The target is a PepSY domain-containing protein from Pseudoalteromonas, or possibly one domain of it. Its site is a patch of beta strands beside a helix, and the design facing it is a helical minibinder of 74 residues.

Target sequence: MRLSVCFLLFTCLTCTQVLGQTPKGEPISKKQAVELALAECQGRTLKITEQSDDYIVRILRDDGRVVDIRVDKKNGTVKKD

Starting binder: SEEVERMFLEYLLENSNHPDEDAIPAYVAYVLGAQKGEYREAYRIVRELYERSKNEEAKKVIRAMLRELERLIG

The predicted pose of the binder on its target:
């Protein structure tokens, strides 16, 4: 008895958009930055700050810690601080 | 729930250039309370923030948090 059907409805849509499938050199959106940050660091998004070159996504982790994930606008590279 | 998380994310995406602390502390209290099973305490905190908020879009998200906490309390 596998319950993969419940996960397919949500994960299928999320997986196709999580990486954004953005070629190198194209800027990523705020939504893509959040998806990339959450893929790197599981938790709940608290804040999105847009800077000139980066997005900063503040995430509340399941253990109660707050981390800021920096995502490059140009290529989506995730830089943990 | 997933509905509350989605509504909060949509709120953040639409308001990322306008720092709004009404929904953020409410969401933190909601998430932490749910993790610890302290639903009544979280409800009190979130309700205070709801009544204090002057942002109608934030209040919609905070109201969704209140409804979910009410279900969890019984």
């Amino acid at each position: 008895m596998r319950l993969s059907v419940c996960f397919l409805l949500f994960t299928c849509l999320t997986c196709t958009q999580v990486l954004g499938q953005t070629p190198k050199g194209e800027p990523i959106s705020k939504k893509q930055a959040v998806e990339l940050a959450l893929a790197e660091c599981q938790g709940r998004t608290l804040k999105i700050t847009e800077q000139s070159d980066d997005y900063i996504v503040r995430i509340l982790r399941d253990d109660g810690r707050v981390v800021d994930i920096r995502v490059d606008k140009k290529n989506g590279t995730v830089k943990k601080d | 729930s997933e509905e509350v998380e989605r509504m909060f994310l949509e709120y953040l995406l639409e308001n990322s250039n306008h720092p709004d602390e009404d929904a953020i502390p409410a969401y933190v209290a909601y998430v932490l309370g749910a993790q610890k099973g302290e639903y009544r305490e979280a409800y009190r905190i979130v309700r205070e923030l709801y009544e204090r908020s002057k942002n109608e879009e934030a209040k919609k998200v905070i109201r969704a948090m209140l409804r979910e906490l009410e279900r969890l309390i019984g």

The site mixes hydrophobic side chains (Val34, Leu46, Ile48, Leu60) with Thr45 and long, positively charged ones (Lys30, Lys31, Arg44, Lys47). The binder meets it with its first two helices and the loop between them, and every mutation below is in the binder. All structures and binding outcomes here come from prediction, and none has been measured.

Does the mutant with Asn17 to Tyr and Leu32 to Val show enhanced predicted affinity over the starting design?

Result: No, predicted affinity is diminished. In the starting design, loop residue Asn17 only grazes the target's Lys30 and Glu50, while Leu32 in helix 2 rests against its Leu60. The mutant has no reliable pose. A shorter valine may fail to reach that leucine, but either mutation could be responsible.

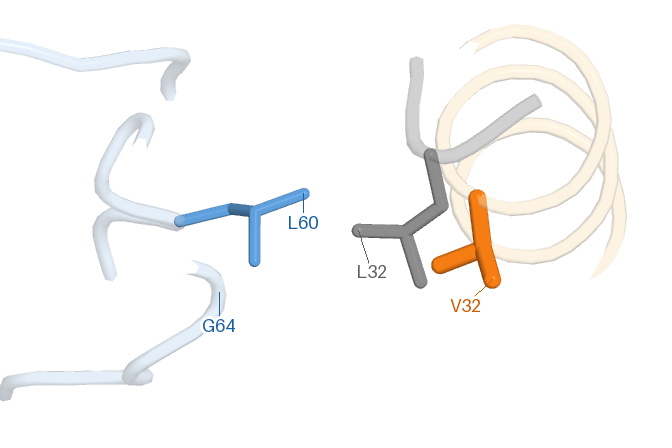
Leu32 to Val, with the old side chain in gray, the new one in orange, and target Leu60 and Gly64 in blue. In every panel, a dashed line is a polar contact in that particular model; only those that persist from model to model count as bonds in the text.

After Ser16 to Gly, is the binder expected to attach better than before?

Result: No, it is expected to attach about as before. Ser16, in the loop, hydrogen bonds to target Lys30 and lies against both that lysine and Ile48. Glycine keeps only a faint touch on Lys30, so the serine's contacts appear dispensable. The starting design stays.

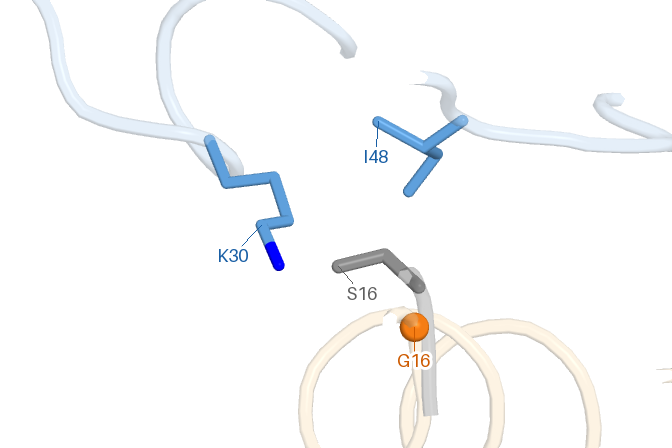
Ser16 to Gly beside target Lys30 and Ile48.

Is the modelled interaction likely to be reinforced by Leu13 to His together with Tyr27 to Leu?

Result: No, it is predicted to be severely undermined. Leu13 in helix 1 nestles among target Lys30, Lys31 and Ile48. Tyr27 in helix 2 lies against target Arg44 and Leu46 and hydrogen bonds to the arginine. With both replaced, the binder cannot be placed with confidence, and the two effects cannot be separated.

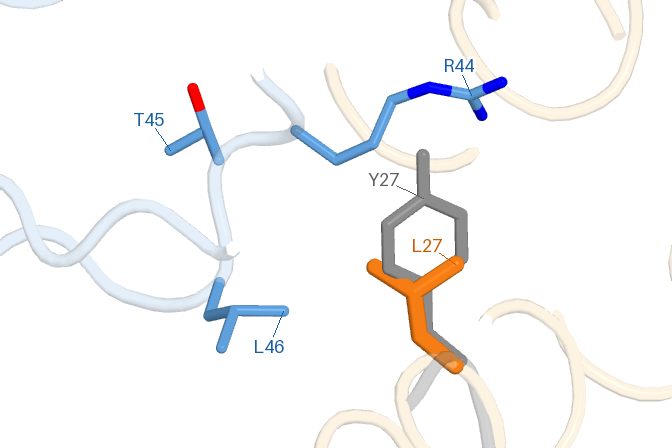
Tyr27 to Leu, overlaid on the earlier design's pose, with target Arg44, Thr45 and Leu46.

How does Leu13 to Gln affect recognition of the target?

Result: Predicted recognition suffers badly. This single change leaves no dependable pose. Leucine probably suits the spot because target Ile48 and the carbon stems of Lys30 and Lys31 form a greasy surface, a poor partner for a polar amide.

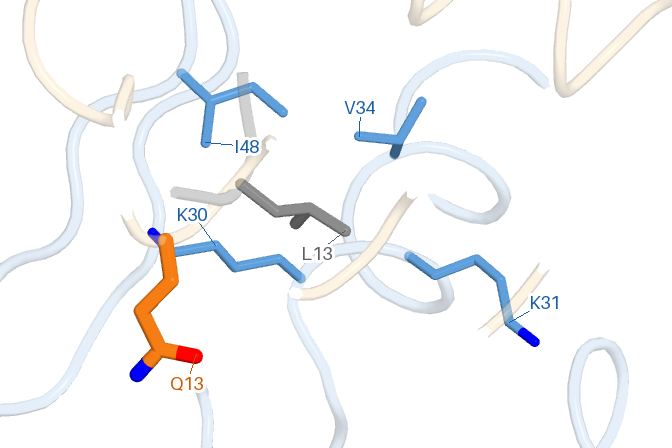
Leu13 to Gln among target Lys30, Lys31, Val34 and Ile48.

What happens to binding when the binder carries Asn17 to Asp?

Result: Binding is predicted to stay level. The loop's glancing contact with target Lys30 becomes a salt bridge. Charge pairs at the edge of an interface often earn little because water competes for both partners, which may apply here. The mutation is not kept.

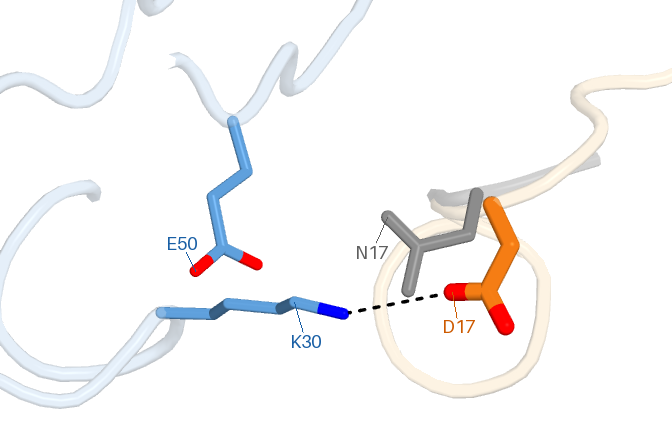
Asn17 to Asp near target Lys30 and Glu50.

Which is predicted to bind more tightly, the mutant with Phe8 to Gln and Leu13 to Val, or the best design so far?

Result: The best design so far, by a wide computed margin. Its Phe8, in helix 1, covers target Leu46, and its Leu13 reaches target Ile48. The mutant finds no convincing pose. Losing hydrophobic bulk at both places is a plausible cause, though neither change is isolated.

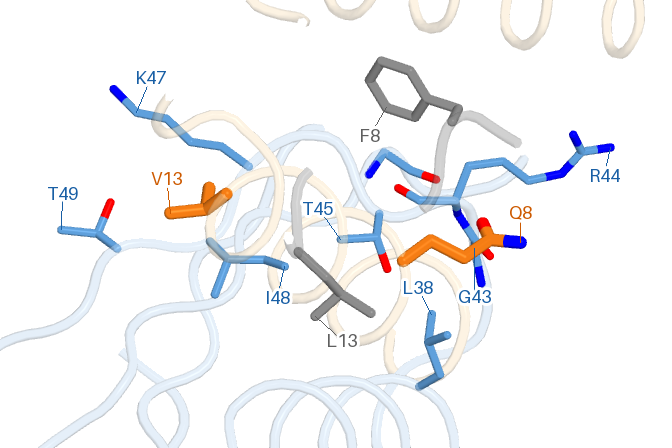
Phe8 to Gln and Leu13 to Val, overlaid on the earlier pose, with target residues including Arg44, Thr45, Lys47 and Ile48.

Does the Leu13 to Glu mutant show enhanced computed affinity?

Result: No, computed affinity is greatly diminished. An acid might seem a natural partner for target Lys30 and Lys31, yet the leucine's contacts give way to an uncertain pose. As with glutamine, the likely lesson is that this position meets the lysines' nonpolar stems more than their charged tips.

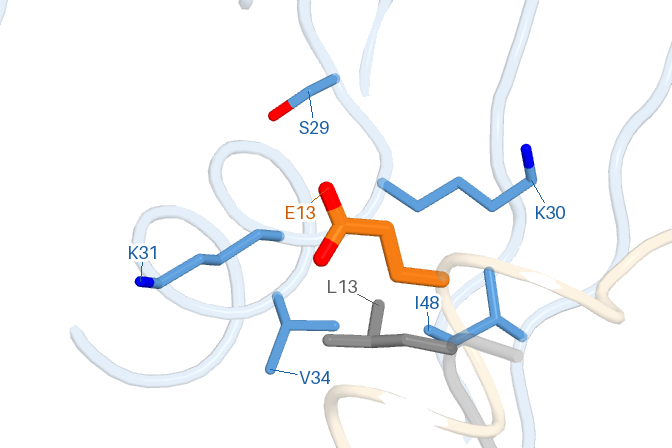
Leu13 to Glu with target Lys30, Lys31, Val34 and Ile48.

With Glu2 to Gly, does the binder attach better in the prediction?

Result: Yes, it is predicted to attach better, and this becomes the best design so far. Neither residue, at the start of helix 1, makes a lasting contact with the target, and binder Leu12 even loses its contact with target Ile48. The contacts do not explain the gain.

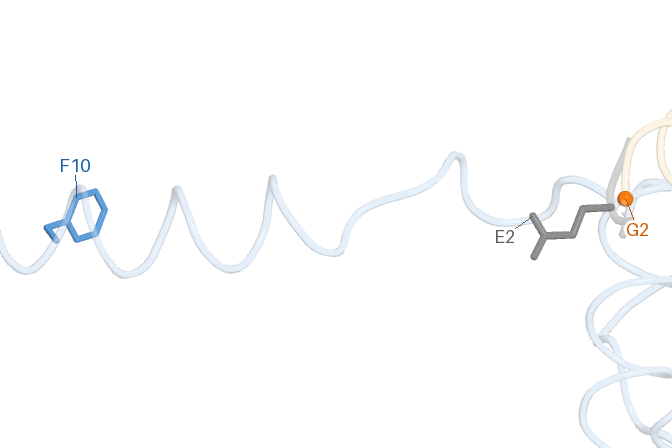
Glu2 to Gly, shown with target Phe10.

Are Phe8 to Ile and Leu9 to Lys likely to reinforce the modelled interaction?

Result: No, they are predicted to undermine it heavily. Before the change, Phe8 sits on target Leu46 and its helix 1 neighbour Leu9 meets target Val34 and Thr45. Afterwards, no placement is trustworthy. Losing the aromatic ring could hurt, as could bringing a positive charge to an already positive site.

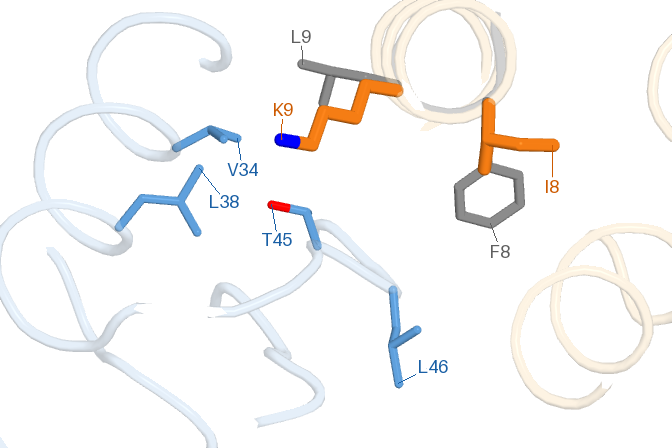
Phe8 to Ile and Leu9 to Lys, overlaid on the earlier pose, with target Val34, Leu38, Thr45 and Leu46.

What does Asn17 to Leu do to recognition of the target?

Result: Recognition suffers in the prediction. Asparagine brushes target Lys30, whereas leucine holds no steady contact. Since aspartate is tolerated and the tyrosine-containing mutant fares worse, this loop position may prefer a small polar residue.

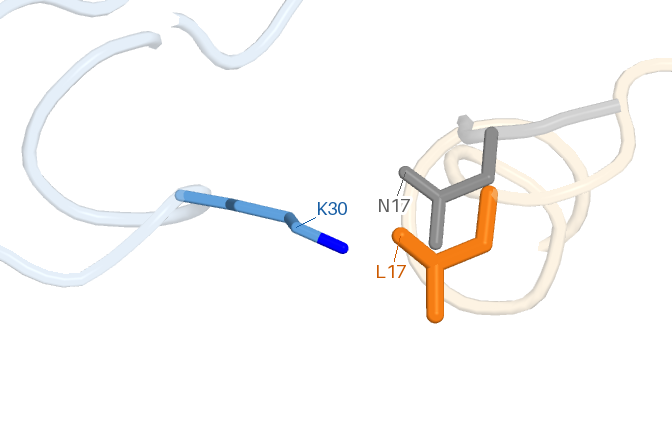
Asn17 to Leu near target Lys30.

What happens to binding with Tyr27 to Thr?

Result: Predicted binding deteriorates sharply. Tyrosine hydrogen bonds to target Arg44 while leaning on Leu46, and with threonine the pose becomes unreliable. Threonine also has a hydroxyl, but is probably too short to span those two target residues.

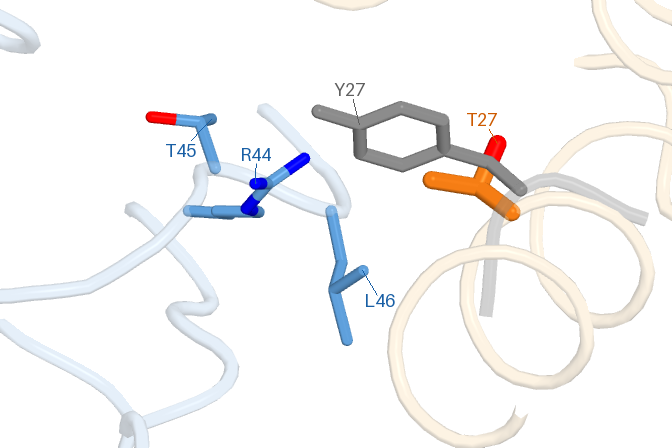
Tyr27 to Thr facing target Arg44, Thr45 and Leu46.

Between the Glu5 to Leu mutant and the best design so far, which is expected to bind more tightly?

Result: The best design so far is expected to bind far more tightly. Its Glu5, in helix 1, lies along target Arg44 and forms a salt bridge with it. Leucine cannot pair with that charge, which may contribute to the lack of a credible pose.

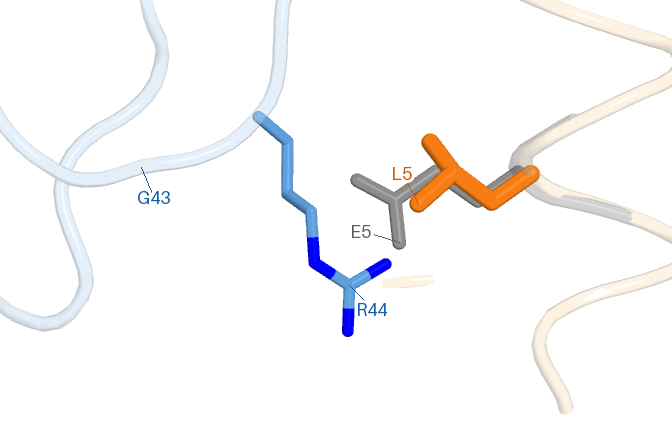
Glu5 to Leu, overlaid on the earlier pose, with target Gly43 and Arg44.

Does combining Glu5 to Phe with Leu9 to Glu enhance predicted affinity?

Result: No, predicted affinity is comparable, and the pair is not kept. Phe5 still rests on target Arg44, without the salt bridge. Glu9 only skims target Val34 and gives up Thr45, and binder Tyr27 loses its hydrogen bond to the arginine. Neither polar link is therefore essential in every setting. The ring stacking on arginine, or the new acid restoring the lost charge, might compensate.

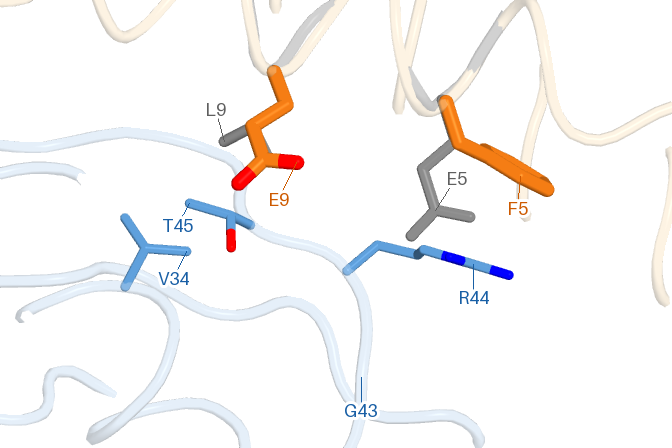
Glu5 to Phe and Leu9 to Glu with target Val34, Gly43, Arg44 and Thr45.

Is the binder expected to attach better after Glu5 to Trp?

Result: No, it is expected to attach much less well. Glutamate's pairing with target Arg44 is gone, and no clear pose emerges. An aromatic ring is evidently no general substitute: tryptophan may be too large, or phenylalanine may have depended on the accompanying Glu9.

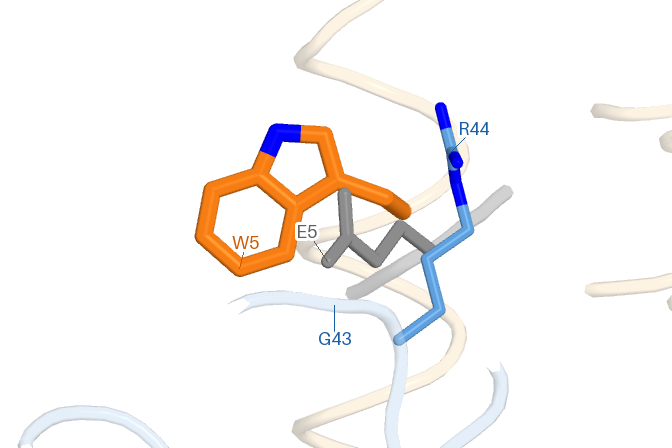
Glu5 to Trp beside target Gly43 and Arg44.

Is Ser16 to Leu likely to reinforce the computed interaction?

Result: No, it is predicted to undermine it. Leucine still touches target Lys30 and Ile48 but cannot make serine's hydrogen bond. Glycine gives up that bond without penalty, so the likelier problem is a bulky, greasy side chain in this loop.

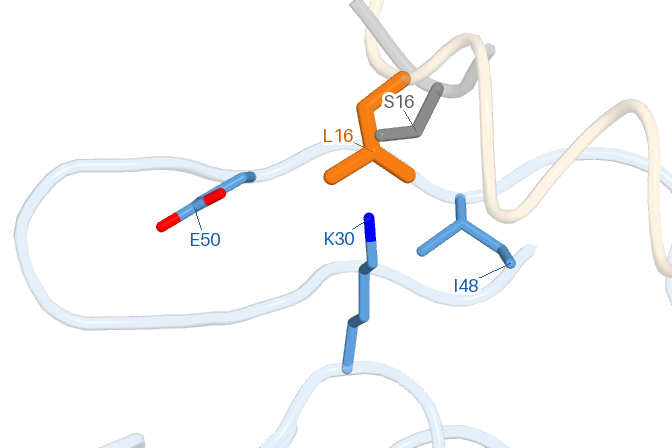
Ser16 to Leu with target Lys30, Ile48 and Glu50.

How do His18 to Asp and Leu49 to His affect recognition?

Result: Predicted recognition improves, and both mutations join Gly2 in the best design so far. Position 18 is in the loop and position 49 in helix 3, and neither has a stable target contact before or after. Extra negative charge might suit the positive site, but the contacts offer no explanation, and neither mutation can be credited alone.

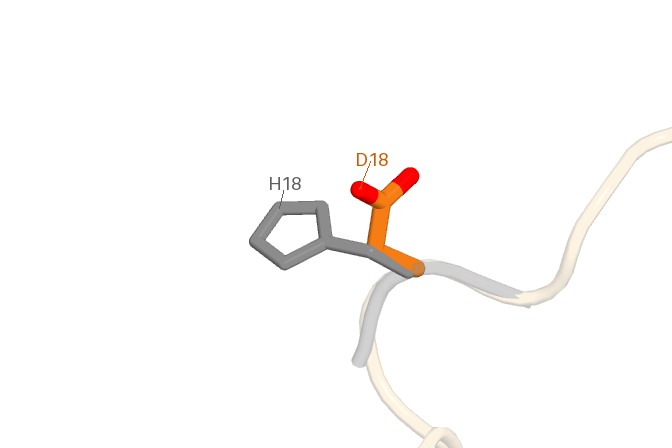
His18 to Asp, with no target residue near enough to draw.

What happens to binding when the binder carries Pro25 to Lys?

Result: Binding is predicted to improve, and the mutation is kept. Neither residue at this helix 2 position engages the target steadily, but nearby binder Glu21 gains a salt bridge with target Lys47. Proline constrains the backbone, so replacing it may let the helix settle in a way that brings the two charges together.

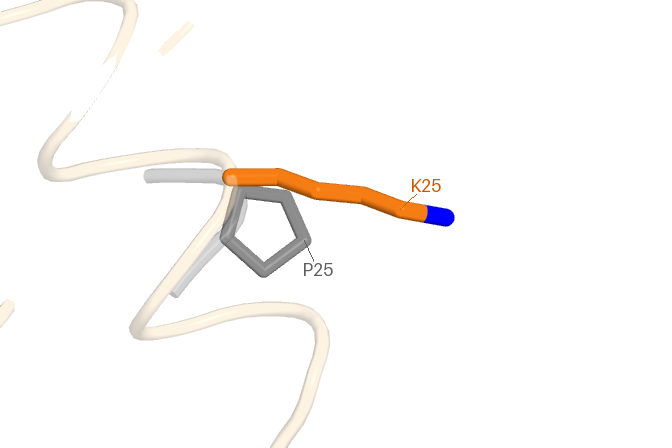
Pro25 to Lys, with no target residue within drawing range.

The overall best design carries Glu2 to Gly, His18 to Asp, Pro25 to Lys and Leu49 to His. It is predicted to bind far better than the start, with a confidently modelled interface.

Final binder: SGEVERMFLEYLLENSNDPDEDAIKAYVAYVLGAQKGEYREAYRIVREHYERSKNEEAKKVIRAMLRELERLIG

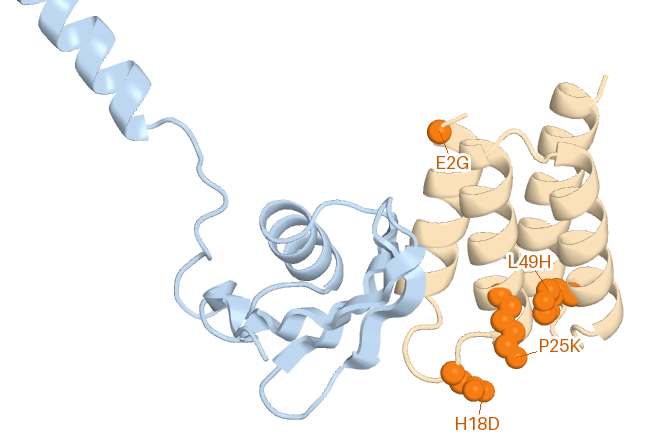
The final complex, with the target in pale blue, the binder in pale orange, and side chains that differ from the start as orange spheres.

Against this target, the predictions favor a hydrophobic face bordered by acids. On binder helix 1, Phe8, Leu9 and Leu12 cover target Val34 and the strand from Thr45 to Lys47, while Leu13 fits among Lys30, Lys31 and Ile48. On helix 2, Tyr27 spans target Arg44 and Leu46, with Ile24, Val28, Val31 and Leu32 extending the face from target Lys47 to Leu60. Binder Glu5 and Glu21 pair with target Arg44 and Lys47, respectively.

Single mutations argue most strongly for keeping a nonpolar leucine at binder position 13, a long aromatic tyrosine at 27 and glutamate at 5, although Phe5 with Glu9 is a tolerated alternative. The predictions disfavor polar residues at 13, a short side chain at 27, leucine or tryptophan alone at 5, and greasy bulk at loop positions 16 and 17. Every predicted gain comes from positions without steady target contact, so the favored approach here is to preserve the binding face and adjust the scaffold around it.